# Mutating a minibinder against an Actinomycetes acyl carrier protein

The target was an acyl carrier protein from Actinomycetes.

Target sequence: MNKTDVVAVIIEELGARGCHLSGADLESDLIGAGMNSVNLVRVLSSLENRFDIEFDSSGFFTRPVTIARLEAEITSRVG

Starting minibinder: MSEEEERIREIIEAFIRFFNKIFSEFGDLVEEGEDKEDLLEIIRDLDRFGQKFLNALKRSRPSPETEREIRRAFKKRIDRWYEEVERKFRR

Predicted complex (target, then binder):
């Protein structure tokens, strides 16, 4: 699965939780763009299940969560 | 302060900050009349996510007192959320 496909899946999962972003928003801080913390956790859980991966939780909250960050973390952990 | 101690502090502070936001947001969801089954599913997701954080934190070897305090605070929040849902939807 290429990076464009990963980004598309992330955008789909965000949209399922009411956060409607596009490829132009790759560096937007998801919390700052209006996503609440509960829905962010649910998106992360859905992505882990869909890609069969586990995000590193230890330092996760020390930096903004963005689509670009999620894509990079997913890509590095898939397969 | 060593780099390892500073990293542990940053992780703990970020966890506390994030879960305080979640606590406030969850309270709003309960008051807004969100469906009981959706609320329970949310609690399960938050519990699972927090457990992964606590397991990762343990690998950084925090003091036993710090680890116990954080685990107790987290469990207390989870237990309170379940109690709030059960109280709200009891008939």
């Amino acid at each position: 699965m290429n990076k464009t496909d990963v980004v598309a899946v992330i955008i789909e999962e965000l949209g399922a939780r009411g956060c409607h972003l596009s490829g132009a928003d790759l560096e937007s801080d998801l919390i700052g763009a209006g996503m609440n913390s509960v829905n962010l956790v649910r998106v992360l859980s859905s992505l882990e299940n869909r890609f069969d991966i586990e995000f590193d939780s230890s330092g996760f909250f020390t930096r903004p969560v963005t689509i670009a960050r999620l894509e990079a973390e997913i890509t590095s952990r898939v397969g | 302060m060593s780099e390892e101690e500073e990293r542990i502090r940053e992780i703990i502070e970020a966890f506390i900050r994030f879960f305080n936001k979640i606590f406030s947001e969850f309270g709003d969801l309960v008051e807004e009349g969100e469906d009981k089954e959706d609320l329970l599913e949310i609690i399960r997701d938050l519990d699972r996510f927090g457990q992964k954080f606590l397991n990762a934190l343990k690998r950084s070897r925090p003091s036993p007192e710090t680890e116990r305090e954080i685990r107790r605070a987290f469990k207390k929040r989870i237990d309170r959320w379940y109690e709030e849902v059960e109280r709200k939807f009891r008939r």

All structures and binding effects described here were computed, and none were measured.

## The flanks of binder helices 1 and 2

The first mutant, K to H at position 21 with R to Q at position 48, was predicted to weaken binding relative to the starting design, which remained the incumbent. Binder K21 had only grazed target I31 and S37, and binder R48 had brushed target S45. The mutant could not be placed reliably on the target, a result such faint contacts did not explain.

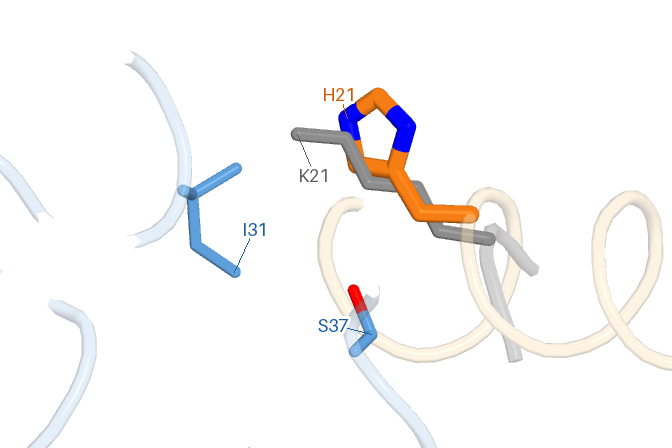
K to H at binder position 21 near target I31 and S37, with the old side chain gray, the new one orange and target residues blue. Throughout, dashed lines are the polar contacts of just the one model drawn; the discussion ignores those that don't recur across predictions.

With A to F at position 14 and I to N at position 22, predicted binding was weaker. On helix 1, binder A14 had rested against target F61 and T62, and I22 against target S37. No dependable pose emerged. A ring may have crowded the alanine's space, or asparagine may have been a poor substitute for a nonpolar side chain.

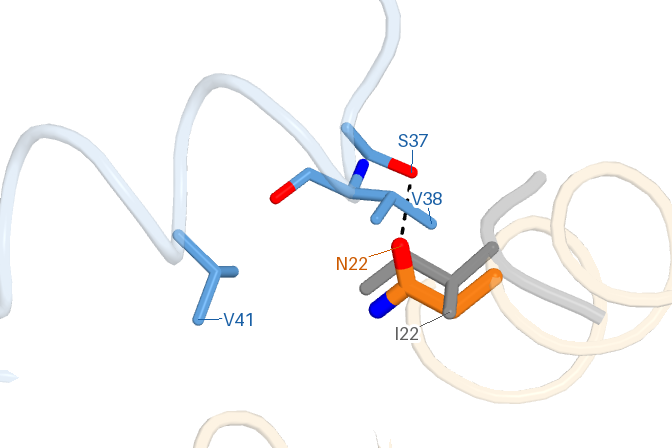
I to N at binder position 22, with target S37, V38 and V41.

Combining R to N at position 7 with K to Y at position 52 was predicted to weaken binding greatly. Binder R7 had no persistent contact, whereas K52, on helix 2, had formed a salt bridge with target E48 and lain against E54. The mutant's pose was uncertain, but removing a positive charge from this acidic patch seemed the likelier cause.

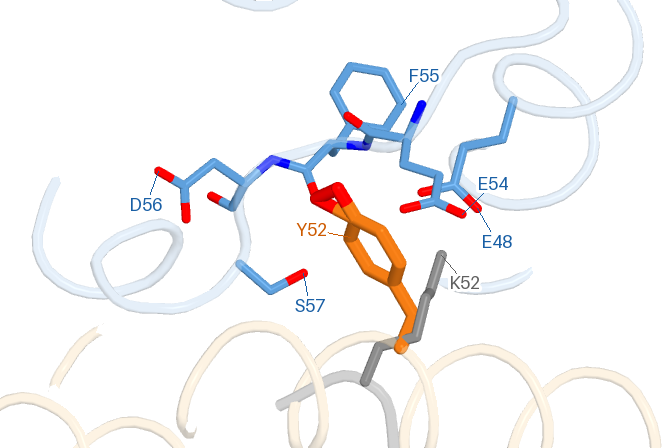
K to Y at binder position 52, with target E48, E54 and D56.

## Around the target's V41 and F61

F to Y at position 18, together with L to M at position 46, left predicted binding about the same. Binder Y18 kept the phenylalanine's contacts with target S37, L40, V41 and F61, and added a hydrogen bond to the S37 backbone. Binder M46 touched target V41, as the leucine had, and also reached V38. The additions brought no clear gain and were not kept.

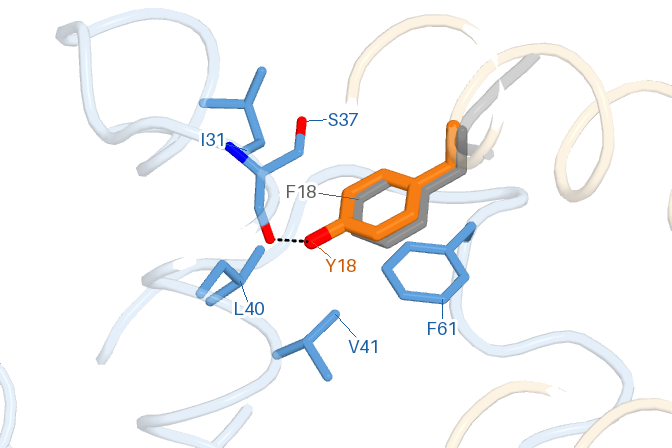
F to Y at binder position 18, with target S37, L40, V41 and F61.

Predicted binding was much weaker for F to L at position 49 paired with K to Y at position 52. Binder F49 had covered the hydrophobic target residues V41, L44 and F61, and K52 had paired with target E48. Again the binder found no convincing placement. Both mutants carrying Y52 had now fared very poorly, which cast suspicion on it without isolating it.

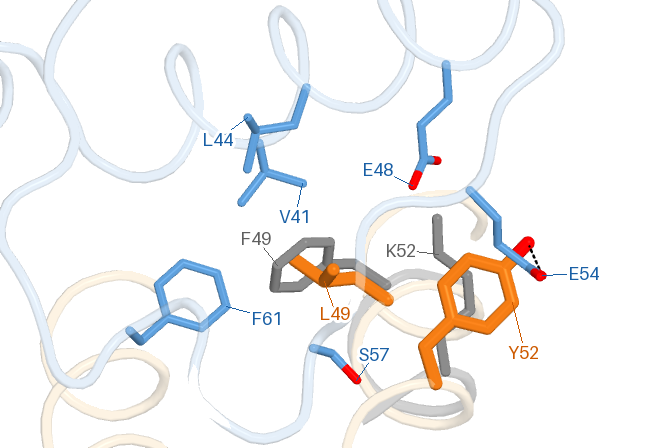
F to L at binder position 49 and K to Y at position 52, with target V41, L44, E48 and F61.

F to I at position 18 and D to W at position 45 made little difference to predicted binding. Binder I18 retained only the contact with target F61. W45 gave up the aspartate's salt bridge to target R42, but spread across V41, L44, S45 and E48, hydrogen bonding to E48.

Elsewhere, binder K21, I22 and L29 gained contacts with target S37, V41 and V38, respectively. Binder E41 lost its salt bridge to target R42, and binder F49 left target V41 and L44. The gains and losses apparently balanced, and the incumbent stayed.

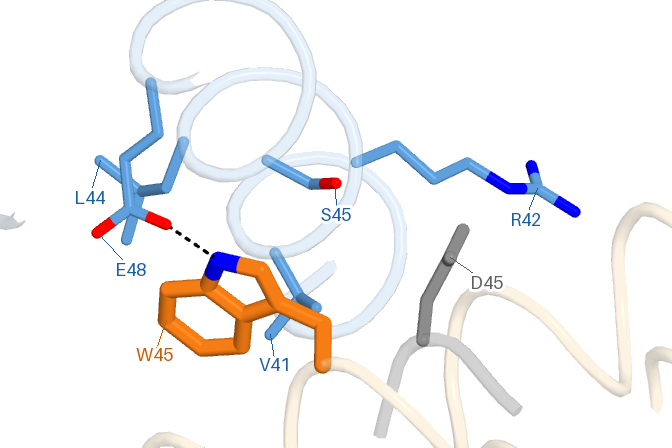
D to W at binder position 45, with target V41, R42, L44, S45 and E48.

## The target's S58 loop and R42 helix

On its own, I to Q at position 11 left predicted binding essentially unchanged. The binder's isoleucine had leaned on target S58. Glutamine kept that contact, reached G59 and hydrogen bonded to the S58 backbone, perhaps just repaying the cost of shedding water from its amide.

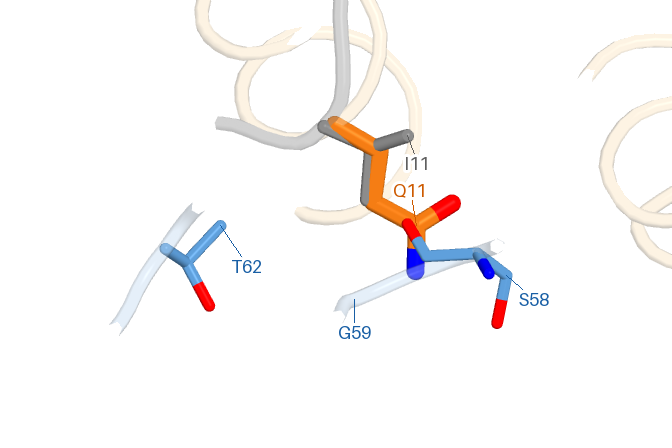
I to Q at binder position 11, with target S58, G59 and T62.

I to M at position 11 had no appreciable effect on predicted binding either. Methionine still met target S58, although binder A14 lost touch with target T62. This position seemed to accept polar and nonpolar side chains alike, and the isoleucine was retained.

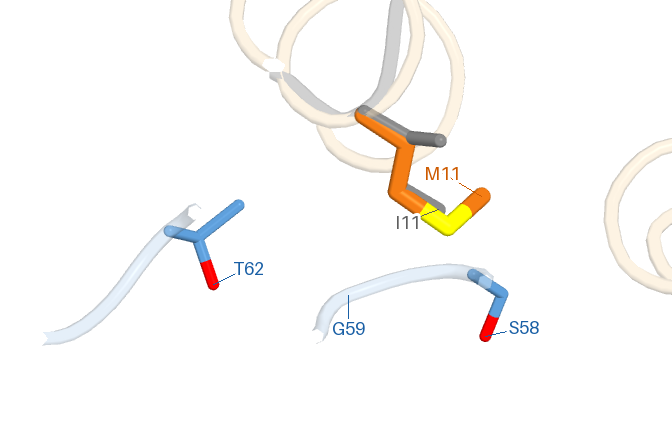
I to M at binder position 11, with target S58, G59 and T62.

D to G at position 45 with A to Y at position 56 was predicted to weaken binding. Binder D45 had paired with target R42, and A56 had sat against target S58; the mutant had no well-defined pose. The W45 mutant had managed without that salt bridge, so glycine's tendency to loosen a helix was a plausible cause, though the tyrosine could also have contributed.

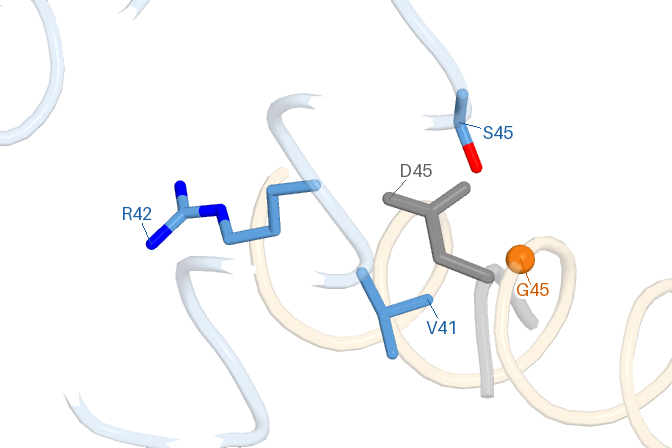
D to G at binder position 45, with target V41, R42 and S45.

Predicted binding held roughly level with F to E at position 49 and A to W at position 56. Binder E49 kept target V41, lost L44 and F61, and brought a like charge close to target E48. Binder W56 touched target S58 as alanine had, while binder F53 lost target S57. The contacts did not explain this tolerance, but it argued against blaming the earlier setbacks simply on losing the ring at 49 or adding bulk at 56.

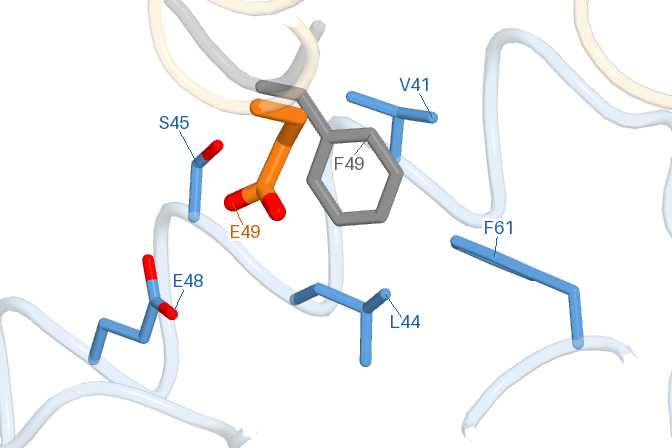
F to E at binder position 49, with target V41, L44, E48 and F61.

I to V at position 22 with D to Q at position 45 was predicted to strengthen binding greatly, and this mutant became the incumbent. Binder V22 still rested on target S37, while Q45 replaced the salt bridge to target R42 with a hydrogen bond. Binder E41 also lost its salt bridge to R42, and binder F53 left target S57.

Farther away, binder F19 gained target F61, binder R59 hydrogen bonded to the backbone of target D56, and binder S60 hydrogen bonded to target S58. These changes suggested that the binder had settled more closely against the target's loop, although neither mutation could be credited alone.

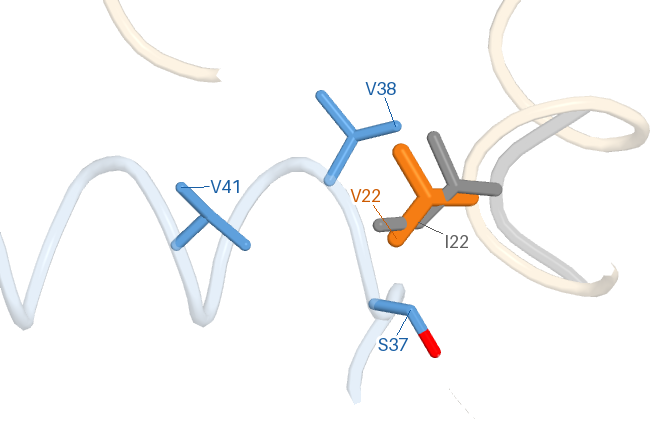
I to V at binder position 22, with target S37, V38 and V41.

## The target's F61 and its acidic patch

Against this incumbent, F to M at position 15 made predicted binding much weaker. The binder's methionine still touched target F61, as the ring had. However, binder F19 lost F61, and the hydrogen bonds from binder R59 and S60 to the loop disappeared. The rigid ring probably supported the arrangement that allowed those contacts.

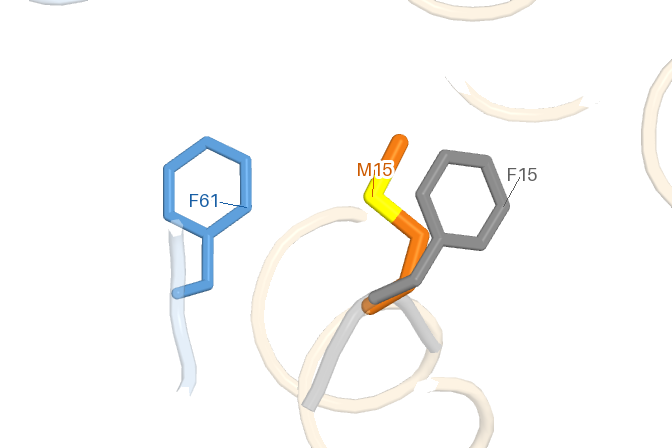
F to M at binder position 15, with target F61.

I to L at position 16 and F to L at position 53 gave stronger predicted binding, and both were carried forward. Position 16 had no lasting target contact with either side chain. Binder F53 had touched target S58 and F61, whereas L53 lay against F60 and F61. Binder F49 gained target F55, and binder K52 gained target D56.

Meanwhile, binder F15 and F19 lost target F61, and binder Q45 lost its hydrogen bond to target R42. The smaller leucine at 53 may have let helix 2 fit the target's aromatic residues better, but an internal effect of L16 remained possible.

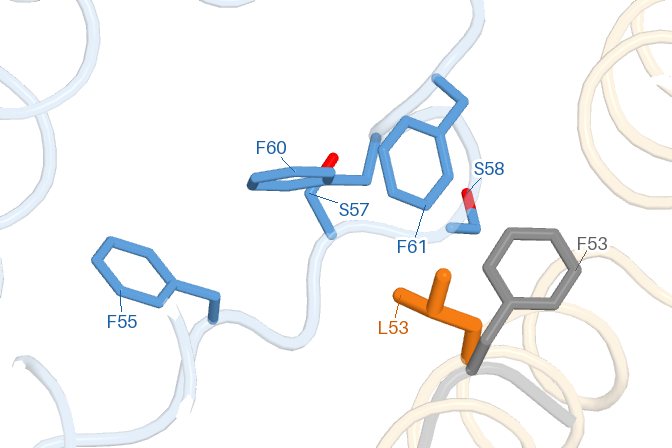
F to L at binder position 53, with target S58, F60 and F61.

The conservative K to R at position 52 was predicted to weaken binding and was dropped. Arginine preserved the salt bridge to target E48 and the contact with E54, but lost D56. Charge alone was apparently insufficient, and lysine's slimmer tip may have fitted better among these acidic residues.

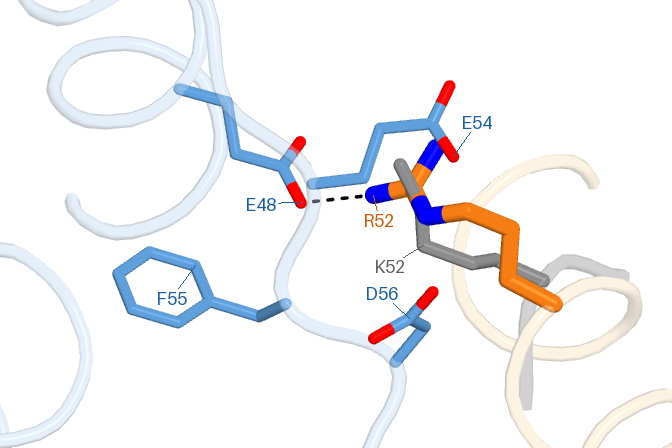
K to R at binder position 52, with target E48, E54 and D56.

With A to L at position 14 and I to Q at position 42, predicted binding fell sharply. Binder A14 had contacted target F61 and T62, and binder I42 had lain along target R42. The mutant's placement was unresolved. As in the F14 mutant, crowding at position 14 was a reasonable suspect, but both mutants also carried a second mutation.

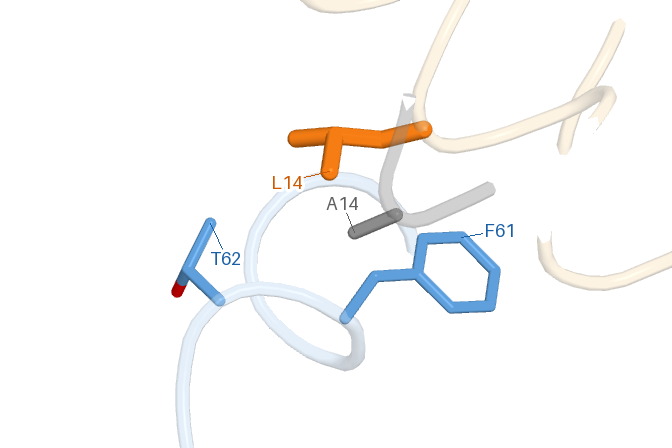
A to L at binder position 14, with target F61 and T62.

## Binder helix 3 and the middle of the interface

Y to R at position 82 was predicted to strengthen binding, making this mutant the incumbent. Neither side chain, on binder helix 3, kept any regular contact with the target, so contacts offered no explanation. Arginine might have stabilized the helix or improved long-range attraction to the acidic target.

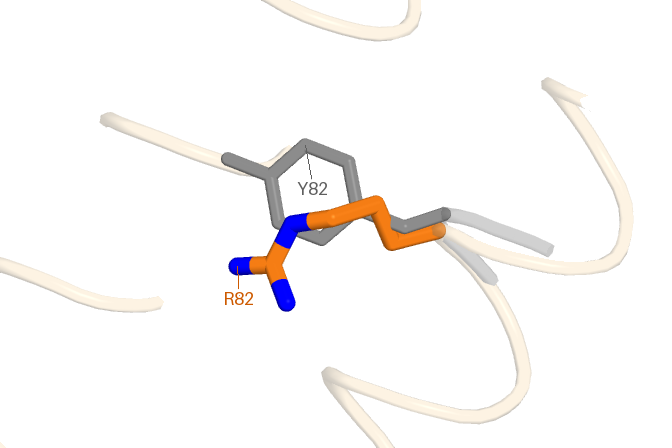
Y to R at binder position 82, with no target residue close enough to draw.

F to Q at position 18 with L to F at position 46 produced far weaker predicted binding. Binder F18 had spanned target S37, L40, V41 and F61, and L46 had met target V41. No trustworthy pose remained. Since mutants with Y18, I18 or M46 had been tolerated earlier, the trouble may have been a polar amide on this hydrophobic patch, a bulky ring at 46, or both.

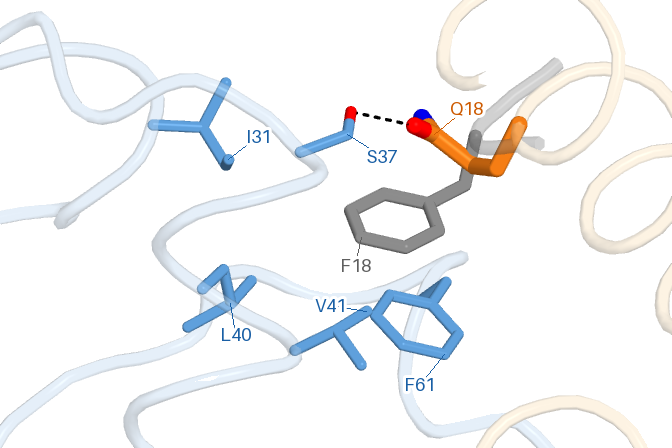
F to Q at binder position 18, with target S37, L40, V41 and F61.

## The complex and the target's binding surface

The best design was the R82 mutant, which also carried L16, V22, Q45 and L53. Its interface was modelled with confidence, and its predicted binding was far stronger than that of the starting design.

Final sequence: MSEEEERIREIIEAFLRFFNKVFSEFGDLVEEGEDKEDLLEIIRQLDRFGQKLLNALKRSRPSPETEREIRRAFKKRIDRWREEVERKFRR

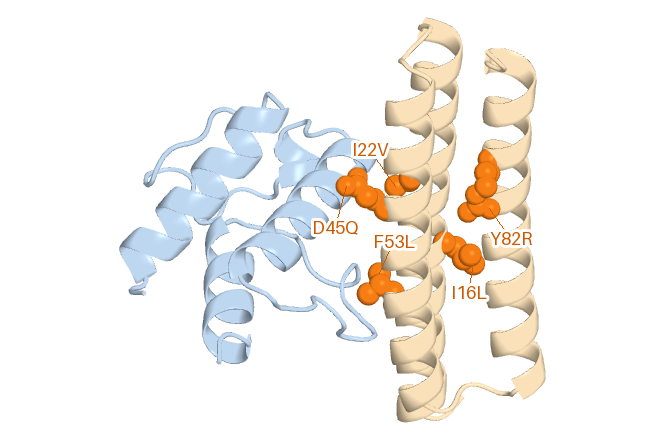
The whole final complex, with the target pale blue, the binder pale orange and side chains that differ from the start as orange spheres.

The predictions favored hydrophobic cover for target L40, V41, L44, F55, F60 and F61, supplied by binder F18, L46, F49 and L53, although position 49 had proved forgiving in the starting design. They also favored phenylalanine over methionine at 15 and lysine at 52, facing target E48, E54 and D56.

Around that center, the best design kept a small A14 against target F61 and T62, with V22 beside target S37 and a neutral Q45 against target S45. Polar binder residues held the edges: E25 hydrogen bonded to target N36 and the S37 and V38 backbone, R48 paired with target E48, and R59 and S60 hydrogen bonded to the target's loop. Arginine at 82 helped from outside the interface.

The predictions argued against methionine at 15 and arginine at 52. Less certainly, because these came in paired mutations, they disfavored bulk at 14, glutamine at 18, glycine at 45 and tyrosine at 52.